The target is a transcriptional repressor from a bacterium of the candidate phyla. Its binding site is a largely helical surface, rich in positively charged side chains and bordered by loops and strands.

Target sequence: MDNNFTENLKKAGYKITKPRLVLLGLLCKAKHPMSVKEIVKSIGSKKINQVTVYRILTAFKKAGIIAQVDFQAGCAYFEVRDNGDHHHIICTECKKVEDFVGCDYDALSNEALKQSNDFKKVMHHSFELFGICNTCILKQS

Starting minibinder, 94 residues: QDPPIPFSETQMFFIVESIMDVMERLRGLSIARRYRYRGKTIIVRARRRIFRGRPYIFIIVNVDDITMYFRRPDDPRDDTFTYSPNGADLGFNQ

A model of the two together, with the target as the first chain:
């Protein structure tokens, strides 16, 4: 677990508790963003209840430790925020997720600002792609 | 185990954020605040209370006609956050 994350919690005024460390550790080890249901299932509903997960995720998001990712799947997904330009492509049929990098954020931001009448700065962005994976394409034939 | 929640995850995050806002503003024994979300009125009422010898915060949330009851320890080192659709399960009628 990166000590940077616990420091960010402290700076936001949050105390370090065992449930917060368990949840943060889970998200740090996850290969892909996790939903609330997946988090509760992975930790065990007898160790943590669902509304406590909502509470902790809200605190982590407010502290800037995690980001919410919208897969357009009817529920929220969460991952640990890093400094890299890390994005996802999602299958619209089976919800399979793959990661990718290489978004030229500076170039896109500069082009958008050139076209803008009222904006001089881009503060942040999000970028997710939606497609159909090879498995789902084969089932369509 | 956990009682069913009658709202979507997106609605639940807004409800929890509203509860956290109320908790940040709670200075005395009680507070009530009103919020609007996608055409719904959300009223959050929080009250500090000693329950079975321990300090708790008892929270009632009304989303239009639906009532949710929450209880949490009045202790910043305890993340427990318990929900029930029935206030008696959490001690609201005691």
């Amino acid at each position: 677990m990166d000590n940077n994350f616990t420091e960010n919690l402290k700076k936001a005024g949050y105390k370090i508790t065992k449930p917060r460390l368990v949840l943060l550790g889970l998200l740090c080890k996850a290969k892909h963003p996790m939903s609330v249901k997946e988090i509760v299932k992975s930790i065990g509903s007898k160790k943590i209840n669902q509304v406590t997960v909502y509470r902790i995720l809200t605190a982590f998001k407010k502290a800037g430790i995690i980001a919410q990712v919208d897969f357009q799947a009817g529920c929220a997904y969460f991952e640990v925020r890093d400094n890299g330009d890390h994005h996802h492509i999602i299958c619209t049929e089976c919800k399979k997720v793959e990661d990718f990098v290489g978004c030229d954020y500076d170039a896109l931001s500069n082009e958008a600002l050139k076209q803008s009448n009222d904006f001089k700065k881009v503060m942040h962005h999000s970028f997710e792609l939606f497609g159909i994976c090879n498995t789902c394409i084969l089932k369509q034939s | 185990q956990d009682p069913p929640i009658p709202f979507s995850e997106t609605q639940m995050f807004f409800i929890v954020e509203s509860i956290m806002d109320v908790m940040e503003r709670l200075r005395g024994l009680s507070i009530a605040r009103r919020y609007r979300y996608r055409g719904k009125t959300i009223i959050v009422r929080a009250r500090r209370r000693i329950f079975r010898g321990r300090p708790y915060i008892f929270i009632i949330v009304n989303v239009d006609d639906i009532t949710m009851y929450f209880r949490r320890p009045d202790d910043p080192r305890d993340d427990t956050f318990t929900y029930s659709p029935n206030g008696a399960d959490l001690g609201f009628n005691q």

Every effect on binding below is computed rather than measured, judged from a predicted structure of the interface. All mutations are in the binder, and each design is made from and compared with the parent, the best design up to that point.

Q: What does P76L, in a binder loop, do?

A: It is predicted to diminish binding. Pro76 only grazes the target's Lys15 and Thr17, and with leucine the binder cannot be placed confidently. Such slight contacts do not explain the loss.

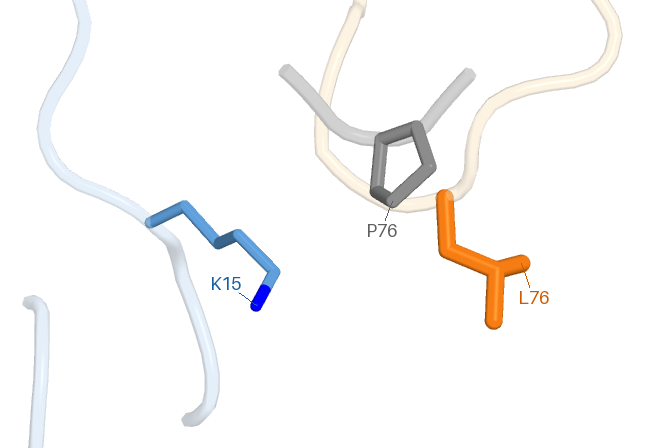
P76L is overlaid on the parent's pose near target Lys15, with the old side chain gray, the new one orange and the target's residues blue. Throughout, dashed lines are the polar contacts of just the one model drawn; the discussion ignores those that don't recur across predictions.

Q: How does D2T, near the binder's N terminus, fare?

A: Predicted binding is much weaker. Asp2 lies against target Asn49 and hydrogen-bonds to the backbone of Gln50, whereas the mutant has no reliable modelled placement. Branched, neutral threonine may be unable to reproduce that bond.

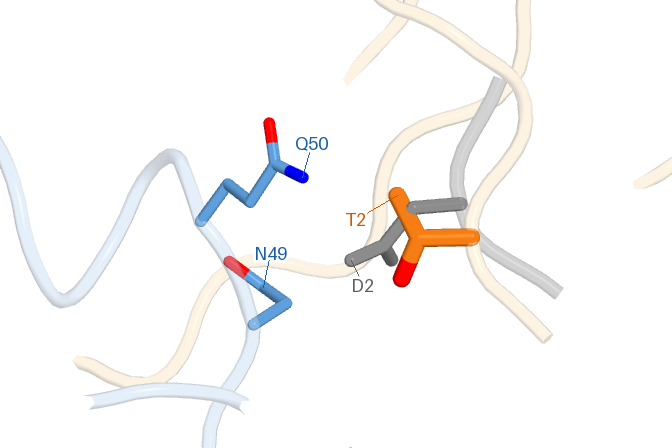
D2T is shown with target Asn49 and Gln50.

Q: What happens with the loop mutation P76Q?

A: Predicted binding is about the same, and the parent stays. Gln76 rests against target Lys15, which proline hardly reaches. Proline thus seems dispensable, and this position may accept a polar replacement more readily than a greasy one.

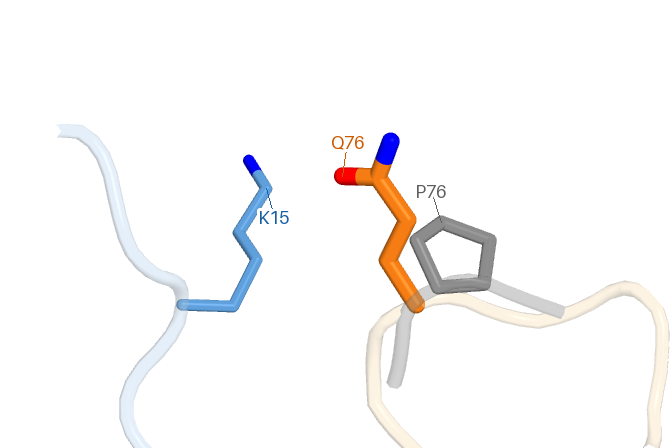
P76Q is shown beside target Lys15.

Q: What is the effect of E9M, in the binder's first helix?

A: It brings a large predicted loss. Glu9 contacts target Val36, Tyr54 and Cys75 and hydrogen-bonds to the Ala76 backbone. Methionine has similar reach but no carboxylate, which may be why the model finds no convincing complex.

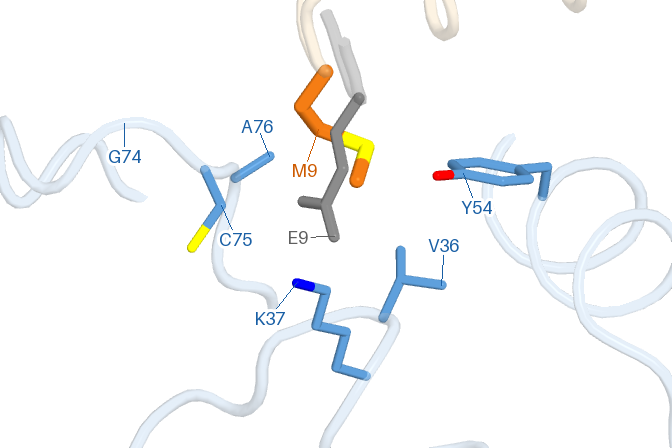
E9M is overlaid on the parent's pose among target Val36, Tyr54, Cys75 and Ala76.

Q: What follows from combining V16A in the first helix with F81W in a loop?

A: Predicted binding is weaker. Val16 sits against target Tyr54 and Arg55. Phe81 covers target Val51, Thr52 and Arg55, while its backbone hydrogen-bonds to Asn49 and Thr52. The mutant's placement is uncertain. Alanine may leave a gap or tryptophan may crowd the surface, but the two effects cannot be separated.

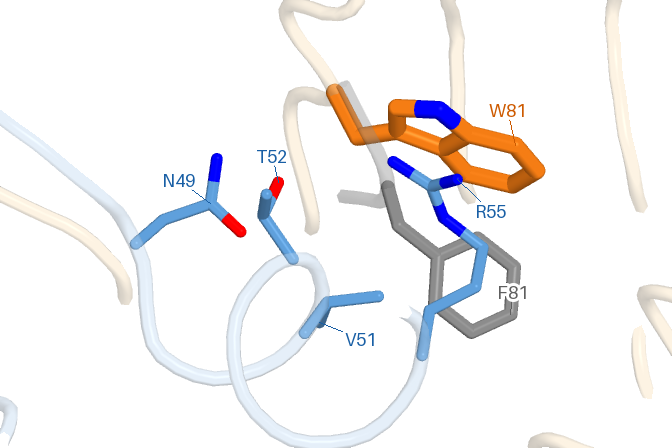
F81W is shown with target Asn49, Val51, Thr52 and Arg55.

Q: What does reversing a loop charge with R77D do?

A: It is predicted to boost binding, and this design becomes the parent. Arg77 only brushes target Lys15 and Thr17, whereas Asp77 forms a salt bridge with Lys15 and a backbone hydrogen bond with Arg20. An acid probably suits this basic patch better. Elsewhere, binder Phe70 meets target Val51, and binder Asp79 lets go of target Thr17.

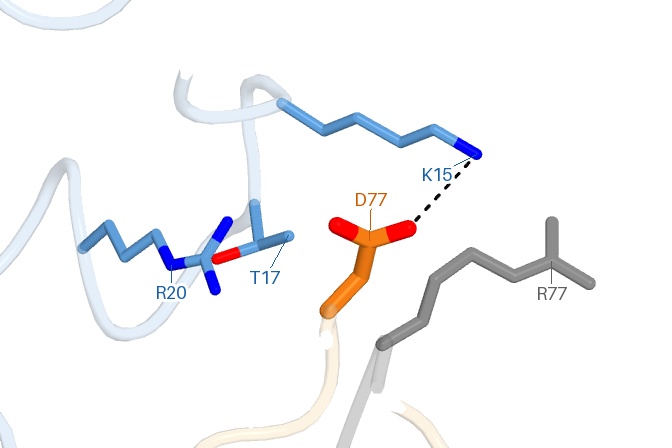
R77D is shown with target Lys15, Thr17 and Arg20.

Q: How do M20F in the first helix and D77P in the loop fare together?

A: The pair gives a large predicted loss, with no dependable bound arrangement. In the parent, Met20 lies on target Thr58 and Ala59, and Asp77 pairs with target Lys15. Proline removes that charge and restricts the backbone, while a rigid phenyl ring may fit poorly where methionine can bend. Either could be responsible.

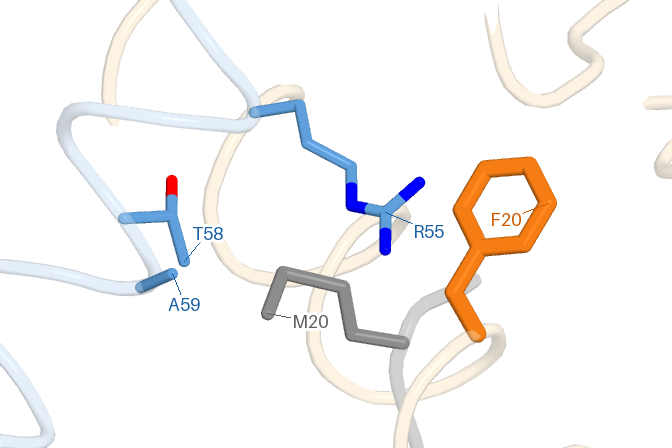
M20F is overlaid on the parent's pose by target Arg55, Thr58 and Ala59.

Q: What about the loop mutation F81L?

A: Predicted binding is stronger, and the mutation is carried forward. Like Phe81, Leu81 touches target Val51 and Arg55 and makes backbone hydrogen bonds to Asn49 and Thr52. The unchanged contacts leave the gain unexplained, though a smaller hydrophobic group may settle more easily here.

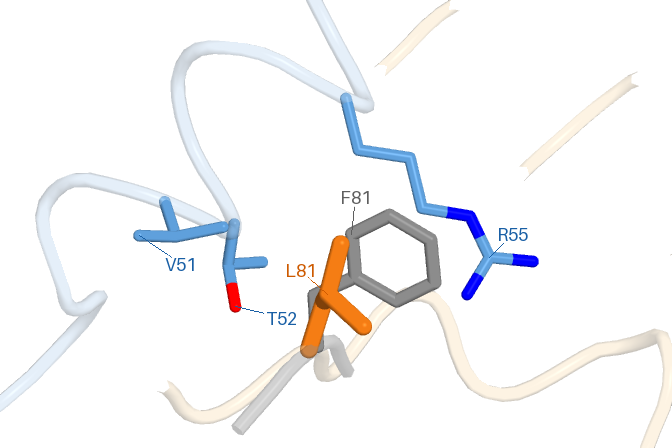
F81L is shown with target Val51, Thr52 and Arg55.

Q: How does the first helix take V16Y?

A: The mutation is predicted to diminish binding sharply. Val16 nestles against target Tyr54 and Arg55, and with tyrosine no trustworthy complex emerges. The space probably cannot hold a large ring.

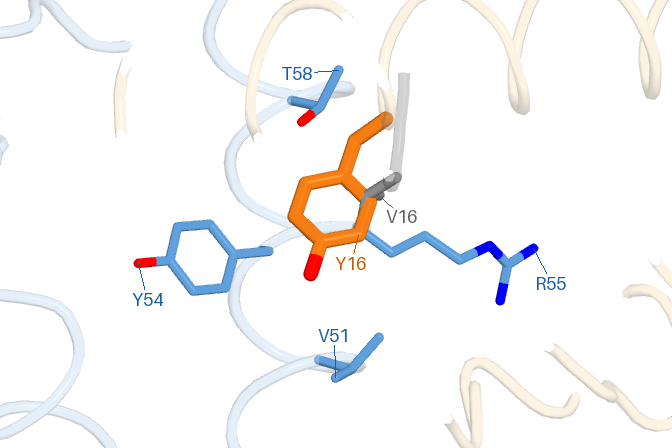
V16Y is shown with target Val51, Tyr54, Arg55 and Thr58.

Q: What does Y83E, in the binder's fifth strand, do?

A: The result is a predicted loss. Tyr83 leans on target Val51, which Glu83 scarcely reaches, and binder Asp2 also loses its hydrogen bond to target Gln50. A charged group is probably a poor cover for the nonpolar valine.

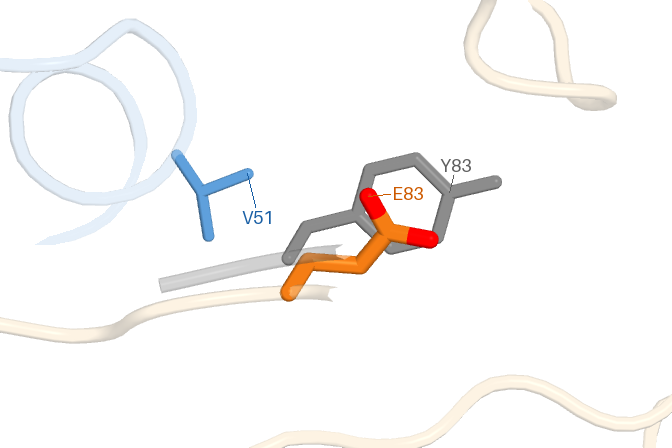
Y83E is shown beside target Val51.

Q: What is the effect of D79H, in the loop that carries Asp77?

A: Predicted binding is far weaker. Asp79 forms a salt bridge with target Arg20 and contacts Ile56. His79 hydrogen-bonds to Arg20 and touches target Thr17, but gives up the charge pairing and the Ile56 contact. The bridge from binder Glu24 to target Lys62 also disappears. Losing these ion pairs plausibly accounts for the drop.

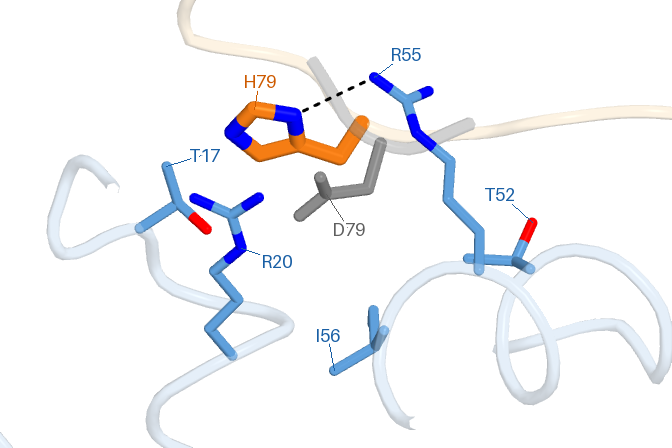
D79H is shown with target Thr17, Arg20, Arg55 and Ile56.

Q: What happens when M20E in the first helix joins R72A in the fourth strand?

A: Predicted binding is essentially unchanged, so neither is kept. Glu20 trades methionine's packing against target Thr58 and Ala59 for a salt bridge with Arg55, and Ala72 removes a positive charge near that same arginine. Binder Thr80 gains a backbone hydrogen bond to Arg55, while binder Phe70 leaves target Val51. Gains and losses may cancel.

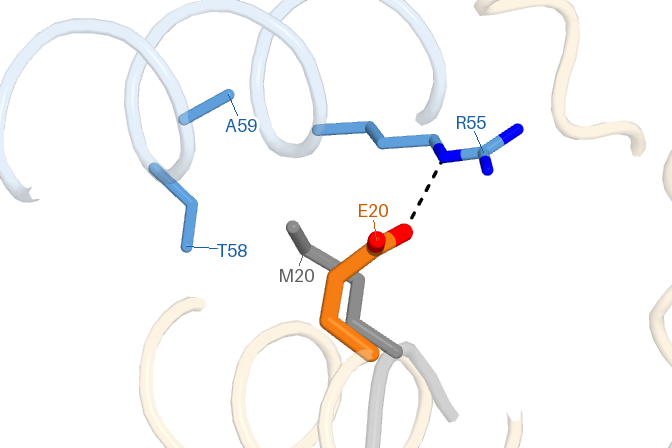
M20E is shown with target Arg55, Thr58 and Ala59.

Q: How does the loop respond to D77Y with D79S?

A: There is a large predicted loss. Tyr77 still touches target Lys15 and Ser79 still touches target Arg20, but both salt bridges are gone. New contacts, including a hydrogen bond from Ser79 to target Thr17, apparently cannot replace them. Each mutation's share is unknown.

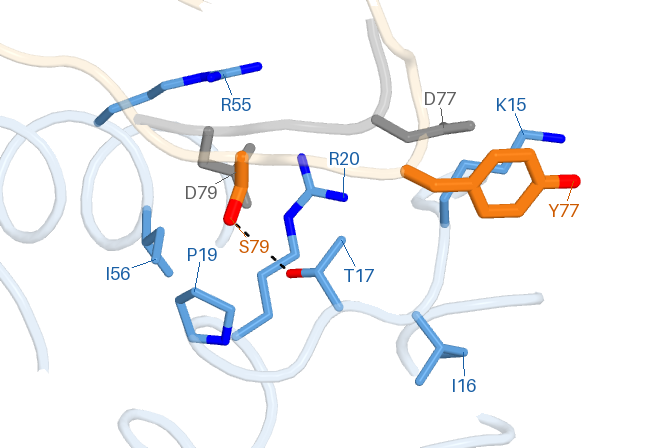
D77Y and D79S are shown with target Lys15, Thr17, Arg20 and Arg55.

Q: What does Q1K, at the binder's N terminus, do?

A: Predicted binding holds level, and the parent stays. Glutamine and lysine both merely skim target Ser45, so this position seems to contribute little.

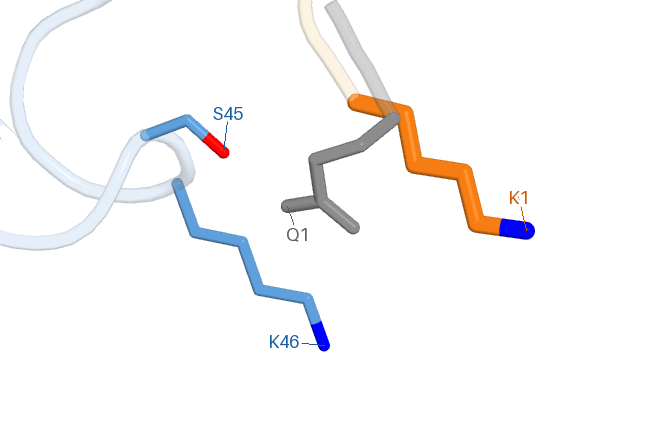
Q1K is shown near target Ser45 and Lys46.

Q: How does D79N, which swaps a loop acid for its amide, fare?

A: It is predicted to diminish binding greatly. Asn79 keeps the contacts with target Arg20, Ile56 and Arg55 and adds a hydrogen bond to Thr17, but cannot form the Arg20 salt bridge. Binder Ile5 and Phe70 also lose their contacts. Since asparagine nearly matches aspartate in shape, charge is the likely requirement, consistent with the histidine and serine designs.

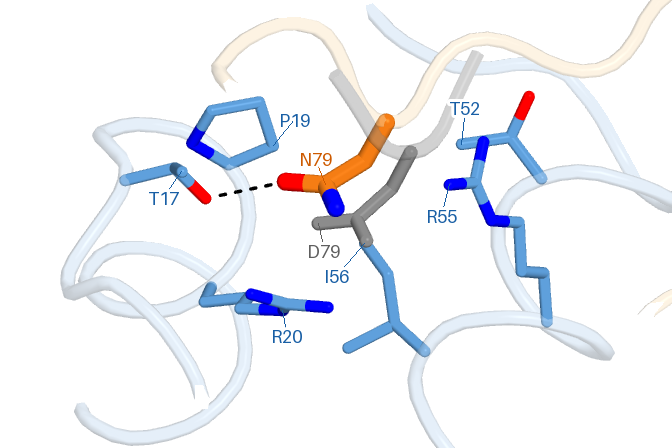
D79N is shown with target Thr17, Arg20, Arg55 and Ile56.

Q: What comes of pairing F13M in the first helix with R72A in the fourth strand?

A: The pair gives a predicted gain, and both enter the parent. Met13 retains phenylalanine's contacts with target Tyr54, Leu57 and Phe78, exchanging Val36 for Thr58. Ala72 removes a like charge near target Arg55. Binder Ser8 now touches target Gly74, and binder Glu9 and Thr10 make backbone hydrogen bonds with it, although binder Phe70 leaves target Val51. More flexible packing, reduced repulsion or both may help, but neither mutation is tested alone.

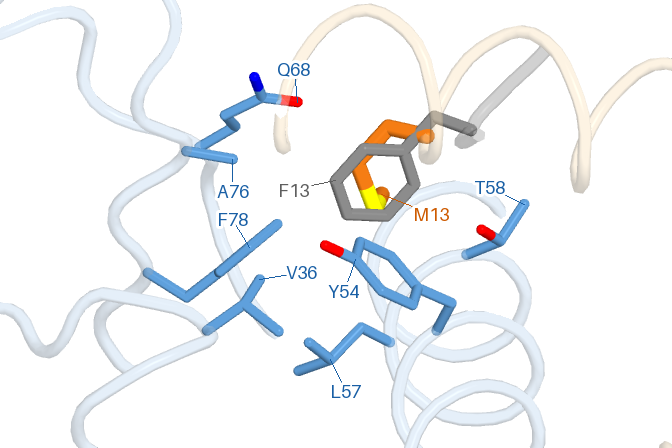
F13M is shown with target Val36, Tyr54, Leu57, Thr58 and Phe78.

Q: What do T10K in the first helix and T82Y in the fifth strand do together?

A: Predicted binding is about the same, and the parent stays. Lys10 keeps threonine's contacts with target Gly74, Cys75 and Ala76 and adds a salt bridge to Asp70. Tyr82, like Thr82, hardly meets target Asn49 and Val51. The new bridge may only repay the cost of ordering a flexible lysine.

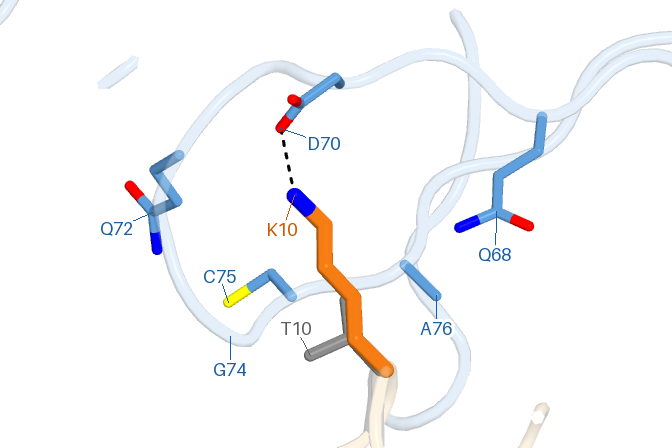
T10K is shown with target Asp70, Gly74, Cys75 and Ala76.

The best design overall carries F13M, R72A, R77D and F81L. Its predicted binding is far stronger than the starting design's, and its interface is modelled with confidence.

Final sequence: QDPPIPFSETQMMFIVESIMDVMERLRGLSIARRYRYRGKTIIVRARRRIFRGRPYIFIIVNVDDITMYFRAPDDPDDDTLTYSPNGADLGFNQ

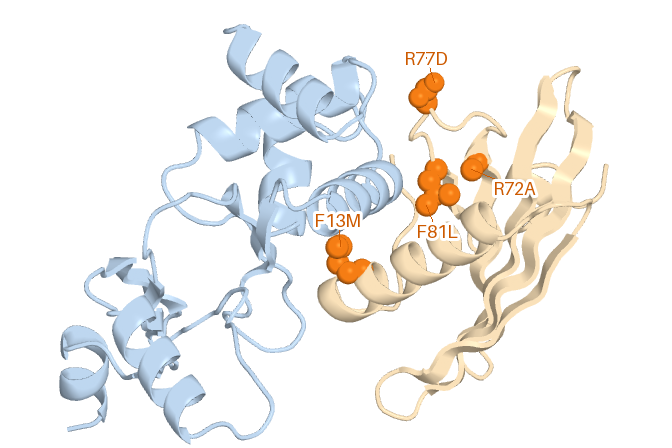
The final complex is shown with the target pale blue, the binder pale orange and the side chains that differ from the start as orange spheres.

The predictions favor a binder that meets this target's basic residues with acids: Asp79 for target Arg20, Asp77 for target Lys15 and, though it is not varied here, Glu24 for target Lys62. They also favor keeping binder Asp2 and Glu9, which hydrogen-bond to the target's backbone.

Along the target helix from Val51 to Ala59, the favored surface is mostly nonpolar and moderate in size, made of binder Met13, Val16, Met20 and Leu81, with Tyr83 covering target Val51. Met13 and the small, neutral Ala72 near target Arg55 are supported only as a pair. On the binder, the predictions argue against neutralizing position 79, replacing the acids at 2 and 9, or placing a large ring at 16, leucine at 76, a positive charge at 77 or an acid at 83.